The target is a PadR family transcriptional regulator from Blautia.

Target sequence: MGEKTLRLDIISMIILKLLSGKEAYAYEIMQEMDQTFNGLLTIQRGTIYPALYRMEEEGLITGQKRLTGKRMERVYYHIEPKGYEELEKLSKKCLELTETLQFFLKQDQGFTSDMRNVK

Starting binder, an 86-residue minibinder: DDDDKEKKRILKLAVDFMIEVIDDLKDLADDFNMPEPLRKAIKKIAKALDKNKDDRKKVRKVAKKLLKLVRLLFGGVIGKKLLVNQ

Predicted structure:
């Protein structure tokens, strides 16, 4: 308790979800993120690159440099089997966040007229 | 008395959880360059919770606002019942 796991879980979950659909380099991941959230959530470069680094160290994704004989070099990321497992775990964890809030709301509403019957 | 203690314990757990969520949202605001109206909403929710953490009815109102905000921001990711296989 008191752990700051939501921030990193959310960032990782979004990146893994996007990569589960296709390989992408960082700019494409940022663009897809922006489109998915209708411009409400635009991840910054200073956040995405450390996240990609961490996720690659954890074996969730693998980056591969692609050079087409041009002056531009890009790292394309691919989700690994461990990344699919982590995506499922994080998705369930984040869903439980909303369920925890709903549980509290139900406890407060359960007996509006019957609260006087509680000892 | 025992019911009052249980309700106070549940309230404290809810408030502690909401503080964690709010703190993460504040950090995410910079990570995702959130628009100013959303940043203000997060700050207002945090302030309301801090001022009213012992008032069950007011904490409930804050929890509703926090839940709406979480669903607005992450509904496309969190609200889906897609467990990888659709």
């Amino acid at each position: 308790m008191g752990e700051k796991t939501l921030r990193l879980d959310i960032i990782s979950m979004i990146i893994l979800k996007l990569l589960s659909g296709k390989e992408a380099y960082a700019y494409e991941i940022m663009q897809e993120m922006d489109q998915t959230f209708n411009g409400l959530l635009t991840i910054q470069r200073g956040t995405i690159y450390p996240a990609l680094y961490r996720m690659e160290e954890e074996g969730l994704i693998t980056g591969q440099k692609r050079l087409t004989g041009k002056r531009m070099e890009r790292v394309y990321y691919h989700i690994e089997p461990k990344g699919y497992e982590e995506l499922e775990k994080l998705s369930k964890k984040c869903l439980e966040l909303t369920e925890t809030l709903q549980f509290f709301l139900k406890q407060d509403q359960g007996f509006t007229s019957d609260m006087r019957n509680v000892k | 008395d025992d019911d009052d203690k249980e309700k106070k314990r549940i309230l404290k757990l809810a408030v502690d959880f909401m503080i964690e969520v709010i703190d993460d949202l504040k950090d995410l605001a910079d990570d995702f360059n959130m628009p100013e109206p959303l940043r203000k909403a997060i700050k207002k929710i945090a302030k309301a919770l801090d001022k009213n953490k012992d008032d069950r009815k007011k904490v409930r109102k804050v929890a509703k606002k926090l839940l709406k905000l979480v669903r607005l921001l992450f509904g496309g990711v969190i609200g889906k019942k897609l467990l990888v296989n659709q």

All structures and binding effects here are computed, not measured, and could be mistaken.

The first step is Val84Trp, in the binder's fourth helix, where the valine rests against target Glu88. With this change, the binder is predicted to hold the target about as firmly as before, and the start remains the incumbent. The binder settles differently, bringing the tryptophan against target Leu18, Lys22, Ala24 and Glu32, while binder Ile78 loses target Cys94. Gains and losses may cancel.

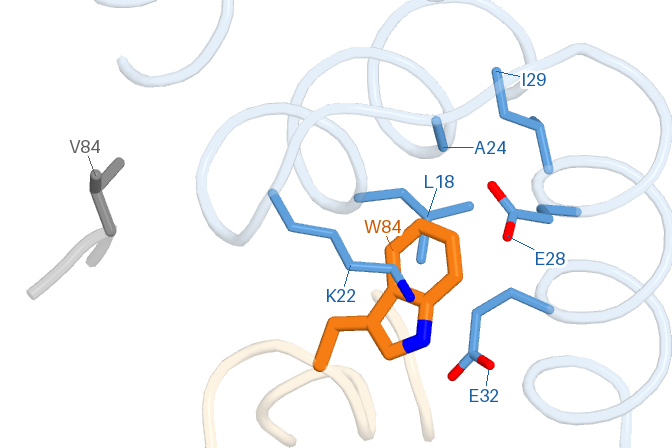
Val84Trp near target Leu18, Lys22, Ala24 and Glu32, with the old binder overlaid on the new pose, the old side chain gray, the new one orange and target residues blue. In every panel, a dashed line is a polar contact in that particular model; the description keeps to bonds found in a majority of the models.

Next is Asp31Asn + Leu67Asn. Binder Asp31, in the first helix, forms a salt bridge with target Arg7, touches Ile11 and hydrogen-bonds to Thr47 and the Gln44 backbone. Binder Leu67, in the third helix, lies against target Thr98 and Leu101. The predicted effect is unfavorable. The binder moves, Asn31 keeps only target Thr47, and Asn67 only Leu101. Losing the charge pair and putting an amide against a hydrophobic surface could both hurt.

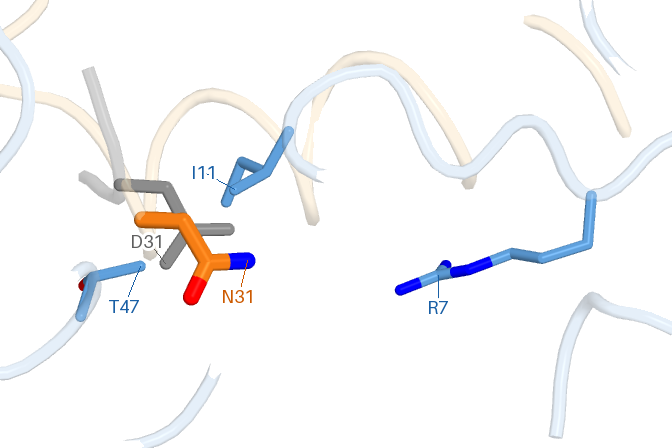
Asp31Asn with target Arg7, Ile11 and Thr47.

Val84Leu returns to the valine beside target Glu88. In this model, it leaves the binder no better or worse at binding, so the incumbent stays. The leucine finds no lasting partner. Since neither larger side chain matters much, this position is probably peripheral.

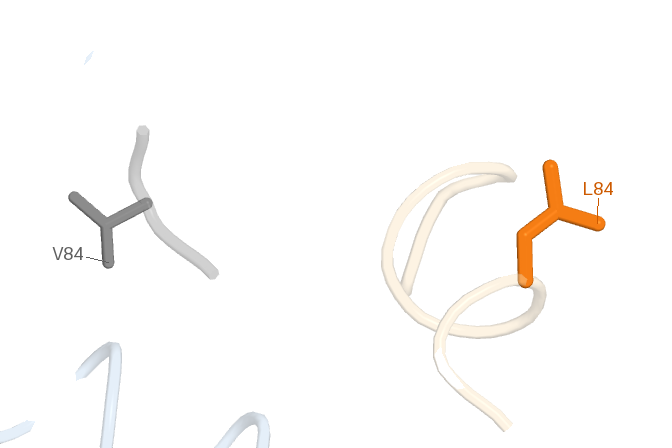
Val84Leu, with the old binder overlaid on the new pose and no target residue close enough to draw.

In Asp30Glu + Leu38Trp, the binder's aspartate has a backbone hydrogen bond with target Gln44, and its second-helix leucine touches target Leu40. Should the binder carry both changes, its affinity is expected to hold steady, and neither is kept. In a somewhat different pose, Trp38 still meets target Leu40, Glu30 only grazes Gln44, and binder Arg56 gains a salt bridge to target Asp108. The extra bulk apparently buys little.

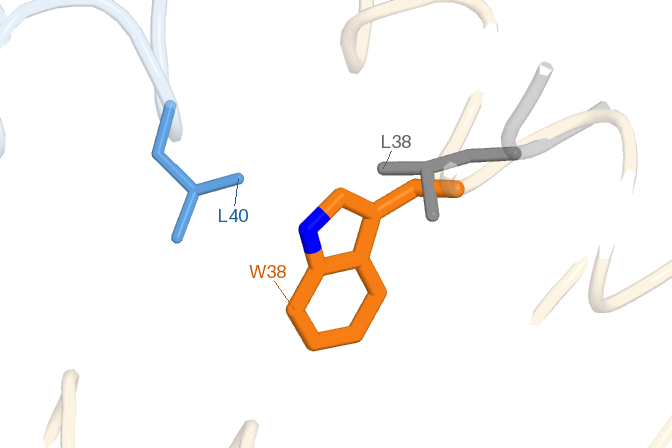
Leu38Trp with target Leu40.

Phe74Met + Ile78Ser alters the binder's third helix, where the phenylalanine contacts target Ile10 and Leu41 and the isoleucine contacts Cys94. The predicted hold is looser. The variant cannot be placed reliably, so its contacts tell us nothing, though giving up an aromatic ring and a hydrophobic side chain together is a plausible cause.

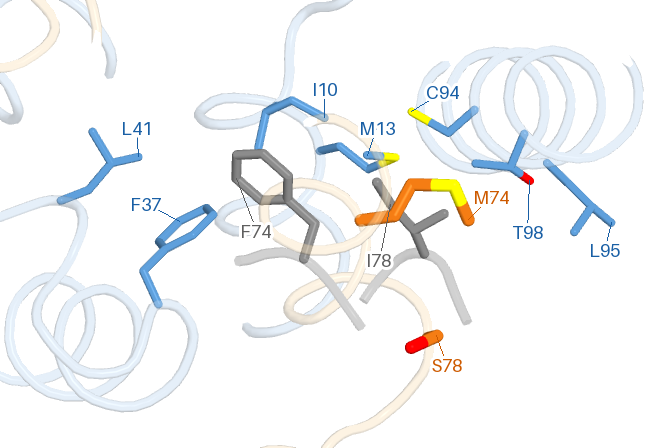
Phe74Met + Ile78Ser with target residues including Ile10, Leu41 and Cys94.

Gly76Pro, in the same helix, replaces a glycine that just brushes target Lys17. By the model's reckoning, this variant is a stronger binder, and it becomes the incumbent. The proline sits against target Phe37. Its ring likely supplies nonpolar surface that glycine lacks, and may also restrain the backbone.

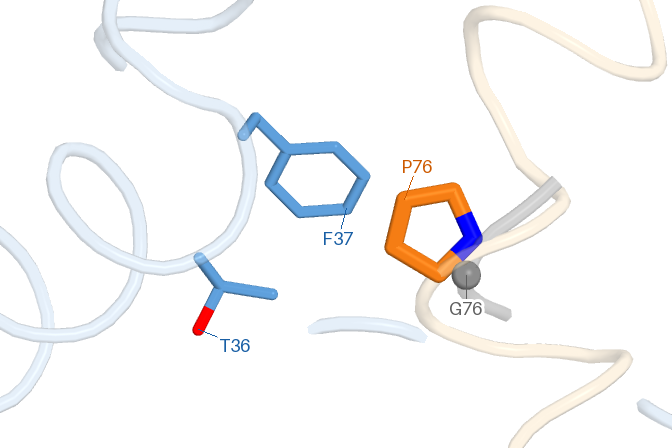
Gly76Pro with target Thr36 and Phe37.

Then comes Arg60Trp + Leu72Val, both in the third helix. Binder Arg60 hydrogen-bonds to the backbone of target Leu105 and touches Gln109, while binder Leu72 covers target Leu40. With this pair, the modelled binder holds the target far less firmly. Trp60 reaches target Phe104 and Asp108 but gives up the bond to Leu105, and the shorter Val72 scarcely reaches Leu40. Either loss could be responsible.

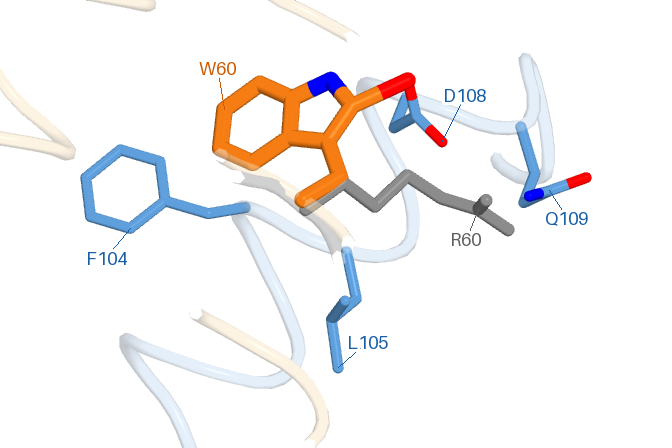
Arg60Trp with target Phe104, Leu105, Asp108 and Gln109.

Arg56Phe + Arg60Gln replaces that same arginine and its neighbor one turn away, which forms a salt bridge with target Asp108. The computed effect is favorable, and this is the new incumbent. Phe56 lies against target Phe104, Gln107 and Gln109. Gln60 touches target Phe104 and hydrogen-bonds to the backbone of Phe104, Leu105 and Gln107, an amide being well suited to the exposed backbone where a helix ends. Binder Ala63 also gains target Phe104. Together, these contacts seem to outweigh the salt bridge.

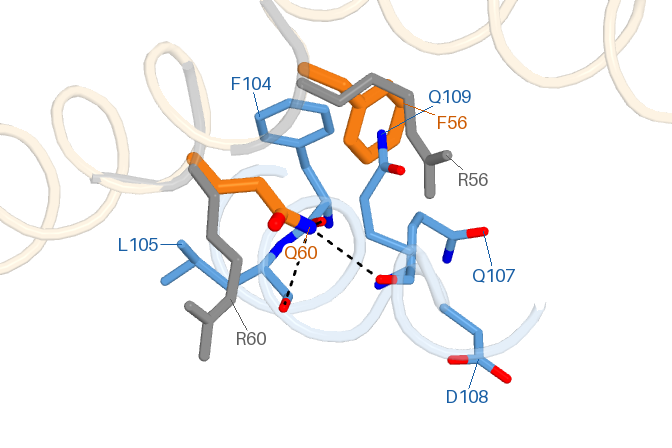
Arg56Phe + Arg60Gln with target Phe104, Leu105, Gln107, Asp108 and Gln109.

In Leu28Ile + Asn85Gln, the binder's first-helix leucine nestles among target Arg7, Ile10 and Ile11, while its fourth-helix asparagine has no regular partner. The pair appears to leave the modelled binder worse at binding. Ile28 retains only target Ile10, Gln85 skims Lys17 and Ser20, and binder Asp31 loses its bond to target Thr47. I suspect that branching next to the backbone fits position 28 poorly, though the change is not isolated.

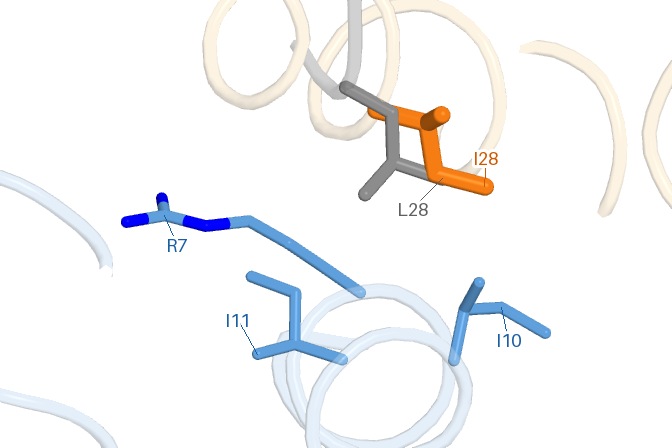
Leu28Ile with target Arg7, Ile10 and Ile11.

Lys57Leu + Leu83Ile changes a third-helix lysine touching target Gln109 and a fourth-helix leucine with no consistent target contact. Affinity is predicted to fall. Leu57 only brushes target Asp108, and Ile83 stays out of contact. Leucine may suit this polar edge poorly, but the local contacts do not explain why the distant binder Leu28 also loses target Arg7 and Ile11.

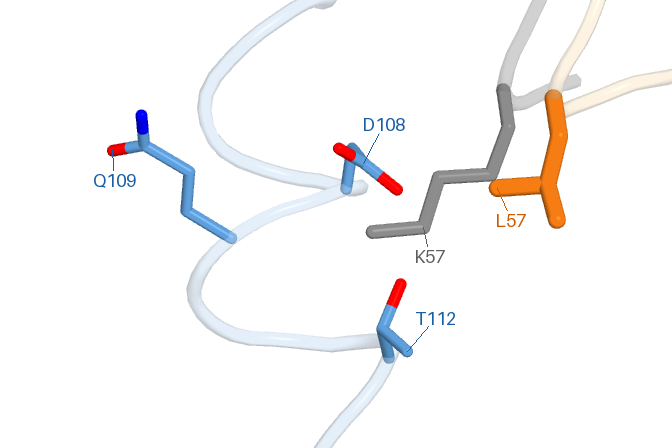
Lys57Leu with target Asp108, Gln109 and Thr112.

The next step is Phe17Met + Leu38Tyr. Binder Phe17, in the first helix, sits on target Leu97, Thr100 and Leu101, while binder Leu38 now hardly meets target Leu40. The computed hold loosens. Met17 keeps the same partners and Tyr38 contacts target Leu40, so these contacts do not explain the loss. Since a large ring at 38 was tolerated earlier, flexible methionine may be the weaker link, filling the space less well than phenylalanine.

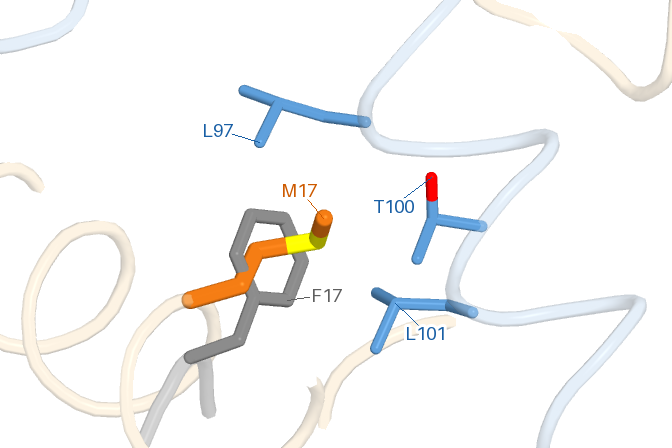
Phe17Met with target Leu97, Thr100 and Leu101.

Leu28Pro changes only the leucine held by target Arg7, Ile10 and Ile11. The model rates this variant a weaker binder than the incumbent. The proline merely grazes target Leu8, and binder Asp31 loses both its salt bridge to target Arg7 and its bond to Thr47. Proline lacks leucine's reach and a backbone NH, so it probably distorts the helix that positions Asp31.

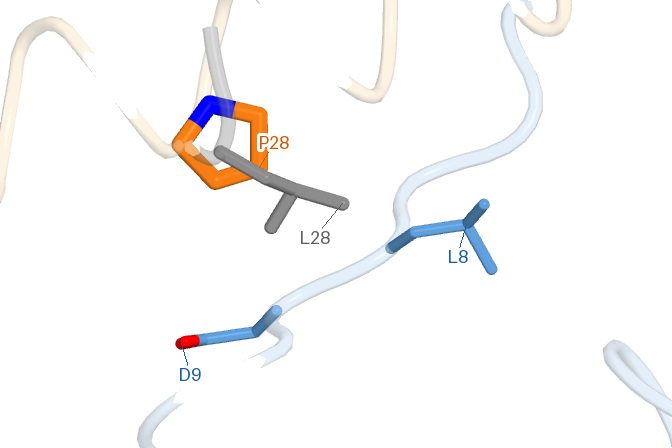
Leu28Pro near target Leu8 and Asp9, with the old binder overlaid on the new pose.

Leu28Ile + Phe56Ser combines that same leucine site with the binder phenylalanine lying against target Phe104, Gln107 and Gln109. With these changes, the binder is predicted to hold the target much less firmly. Ile28 again keeps only target Ile10. Ser56 hydrogen-bonds to target Asp108, but binder positions 56, 59, 60 and 63 all lose target Phe104. The drop exceeds that of the earlier Leu28Ile pair, suggesting that the ring at 56 holds this cluster together.

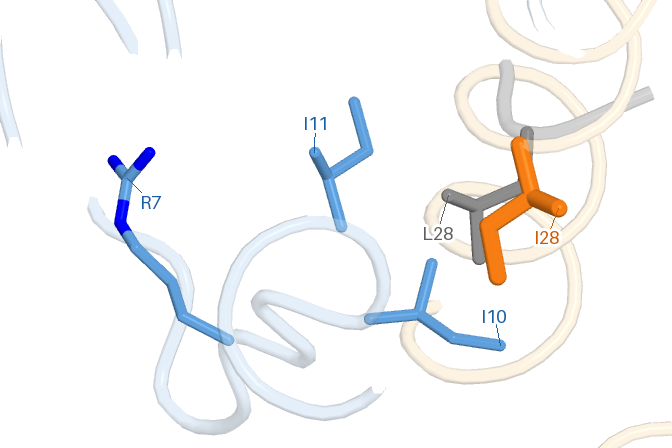
Leu28Ile with target Arg7, Ile10 and Ile11.

In Asp23Glu + Ile78Trp, the binder's first-helix aspartate has no settled partner, and its isoleucine now touches target Met13, Cys94 and Leu95. The modelled result is unfavorable. Glu23 only skims target Lys4, while Trp78 meets Ser91 and Cys94 but loses Met13 and Leu95. The indole may be too bulky for this spot.

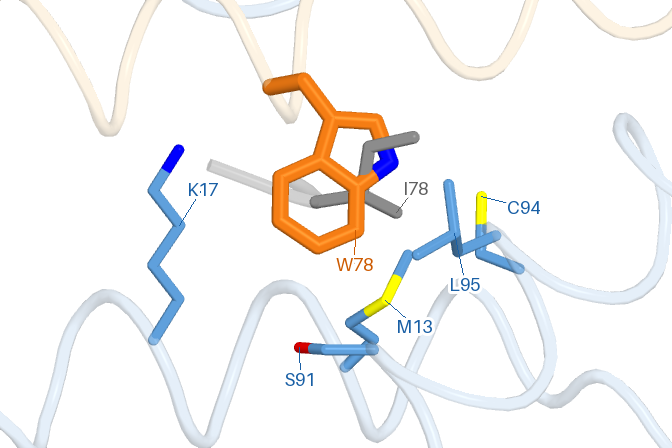
Ile78Trp with target Met13, Lys17, Ser91, Cys94 and Leu95.

Asp24Ala + Ile78Leu changes the same isoleucine and a first-helix aspartate resting against target Leu6. In this model, the pair leaves the binder better at binding, and it takes over as incumbent. Ala24 keeps target Leu6, Leu78 contacts Ser91 and Leu95, and binder Leu82 gains target Leu95. Alanine favors a helix and removes a charge beside a hydrophobic residue, while leucine may seat the neighboring helix better. Their shares cannot be separated.

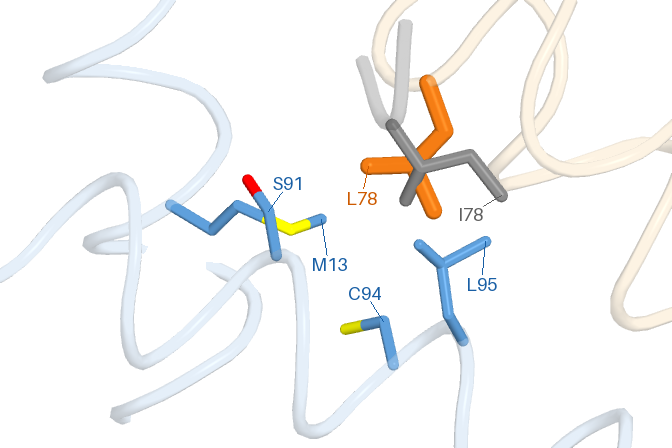
Ile78Leu with target Met13, Ser91, Cys94 and Leu95.

Leu67Phe + Gln86Arg replaces the binder leucine against target Thr98 and Leu101, and the terminal glutamine that brushes target Gln102. Affinity is expected to drop. Phe67 keeps both partners and adds target Gln102, Arg86 finds none, and binder Leu82 loses target Leu95. The larger ring may nudge the fourth helix away, although the arginine could contribute.

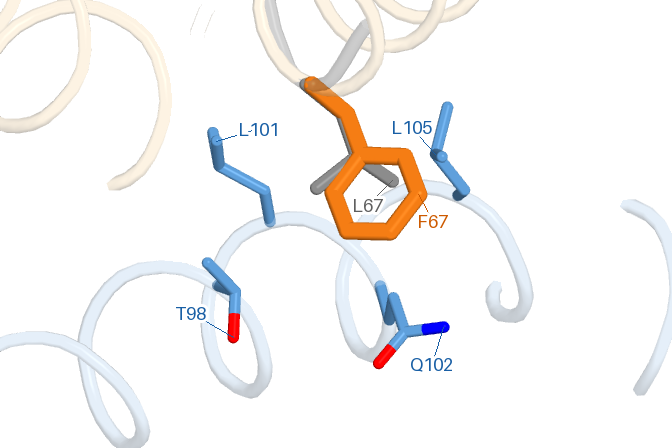
Leu67Phe with target Thr98, Leu101, Gln102 and Leu105.

The best design overall carries Asp24Ala + Arg56Phe + Arg60Gln + Gly76Pro + Ile78Leu. It is predicted to bind far better than the start, and its interface is modelled with confidence.

Its sequence: DDDDKEKKRILKLAVDFMIEVIDALKDLADDFNMPEPLRKAIKKIAKALDKNKDDFKKVQKVAKKLLKLVRLLFGPVLGKKLLVNQ

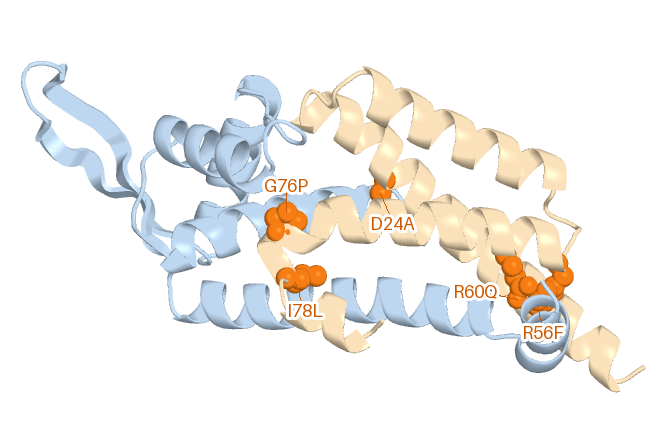
The final complex, with the target pale blue, the binder pale orange and side chains that differ from the start as orange spheres.

The predictions favor a mostly hydrophobic interface with a few well-placed polar groups. Around target Arg7, Ile10 and Ile11, they favor leucine at binder 28 and aspartate at 31 for the salt bridge, alongside the untested Phe32, which reaches target Ile14 and Leu41. Along target Leu97 to Leu101, they favor phenylalanine at binder 17 and leucine at 67. At target Phe104, they favor an aromatic ring at binder 56, with glutamine at 60 bonding to the nearby backbone. Target Phe37 suits proline at binder 76, Leu6 suits alanine at 24, Leu40 suits leucine at 72, and Leu95 suits a medium aliphatic side chain at 78.

They argue against proline or isoleucine at binder 28, serine at 56, tryptophan at 60, and either polar or bulky aromatic residues at 67 and 78, while extra bulk at 38 or 84 offers no predicted gain. Only the two prolines and the changes at 84 were tried alone, so the other preferences are inferences from paired changes.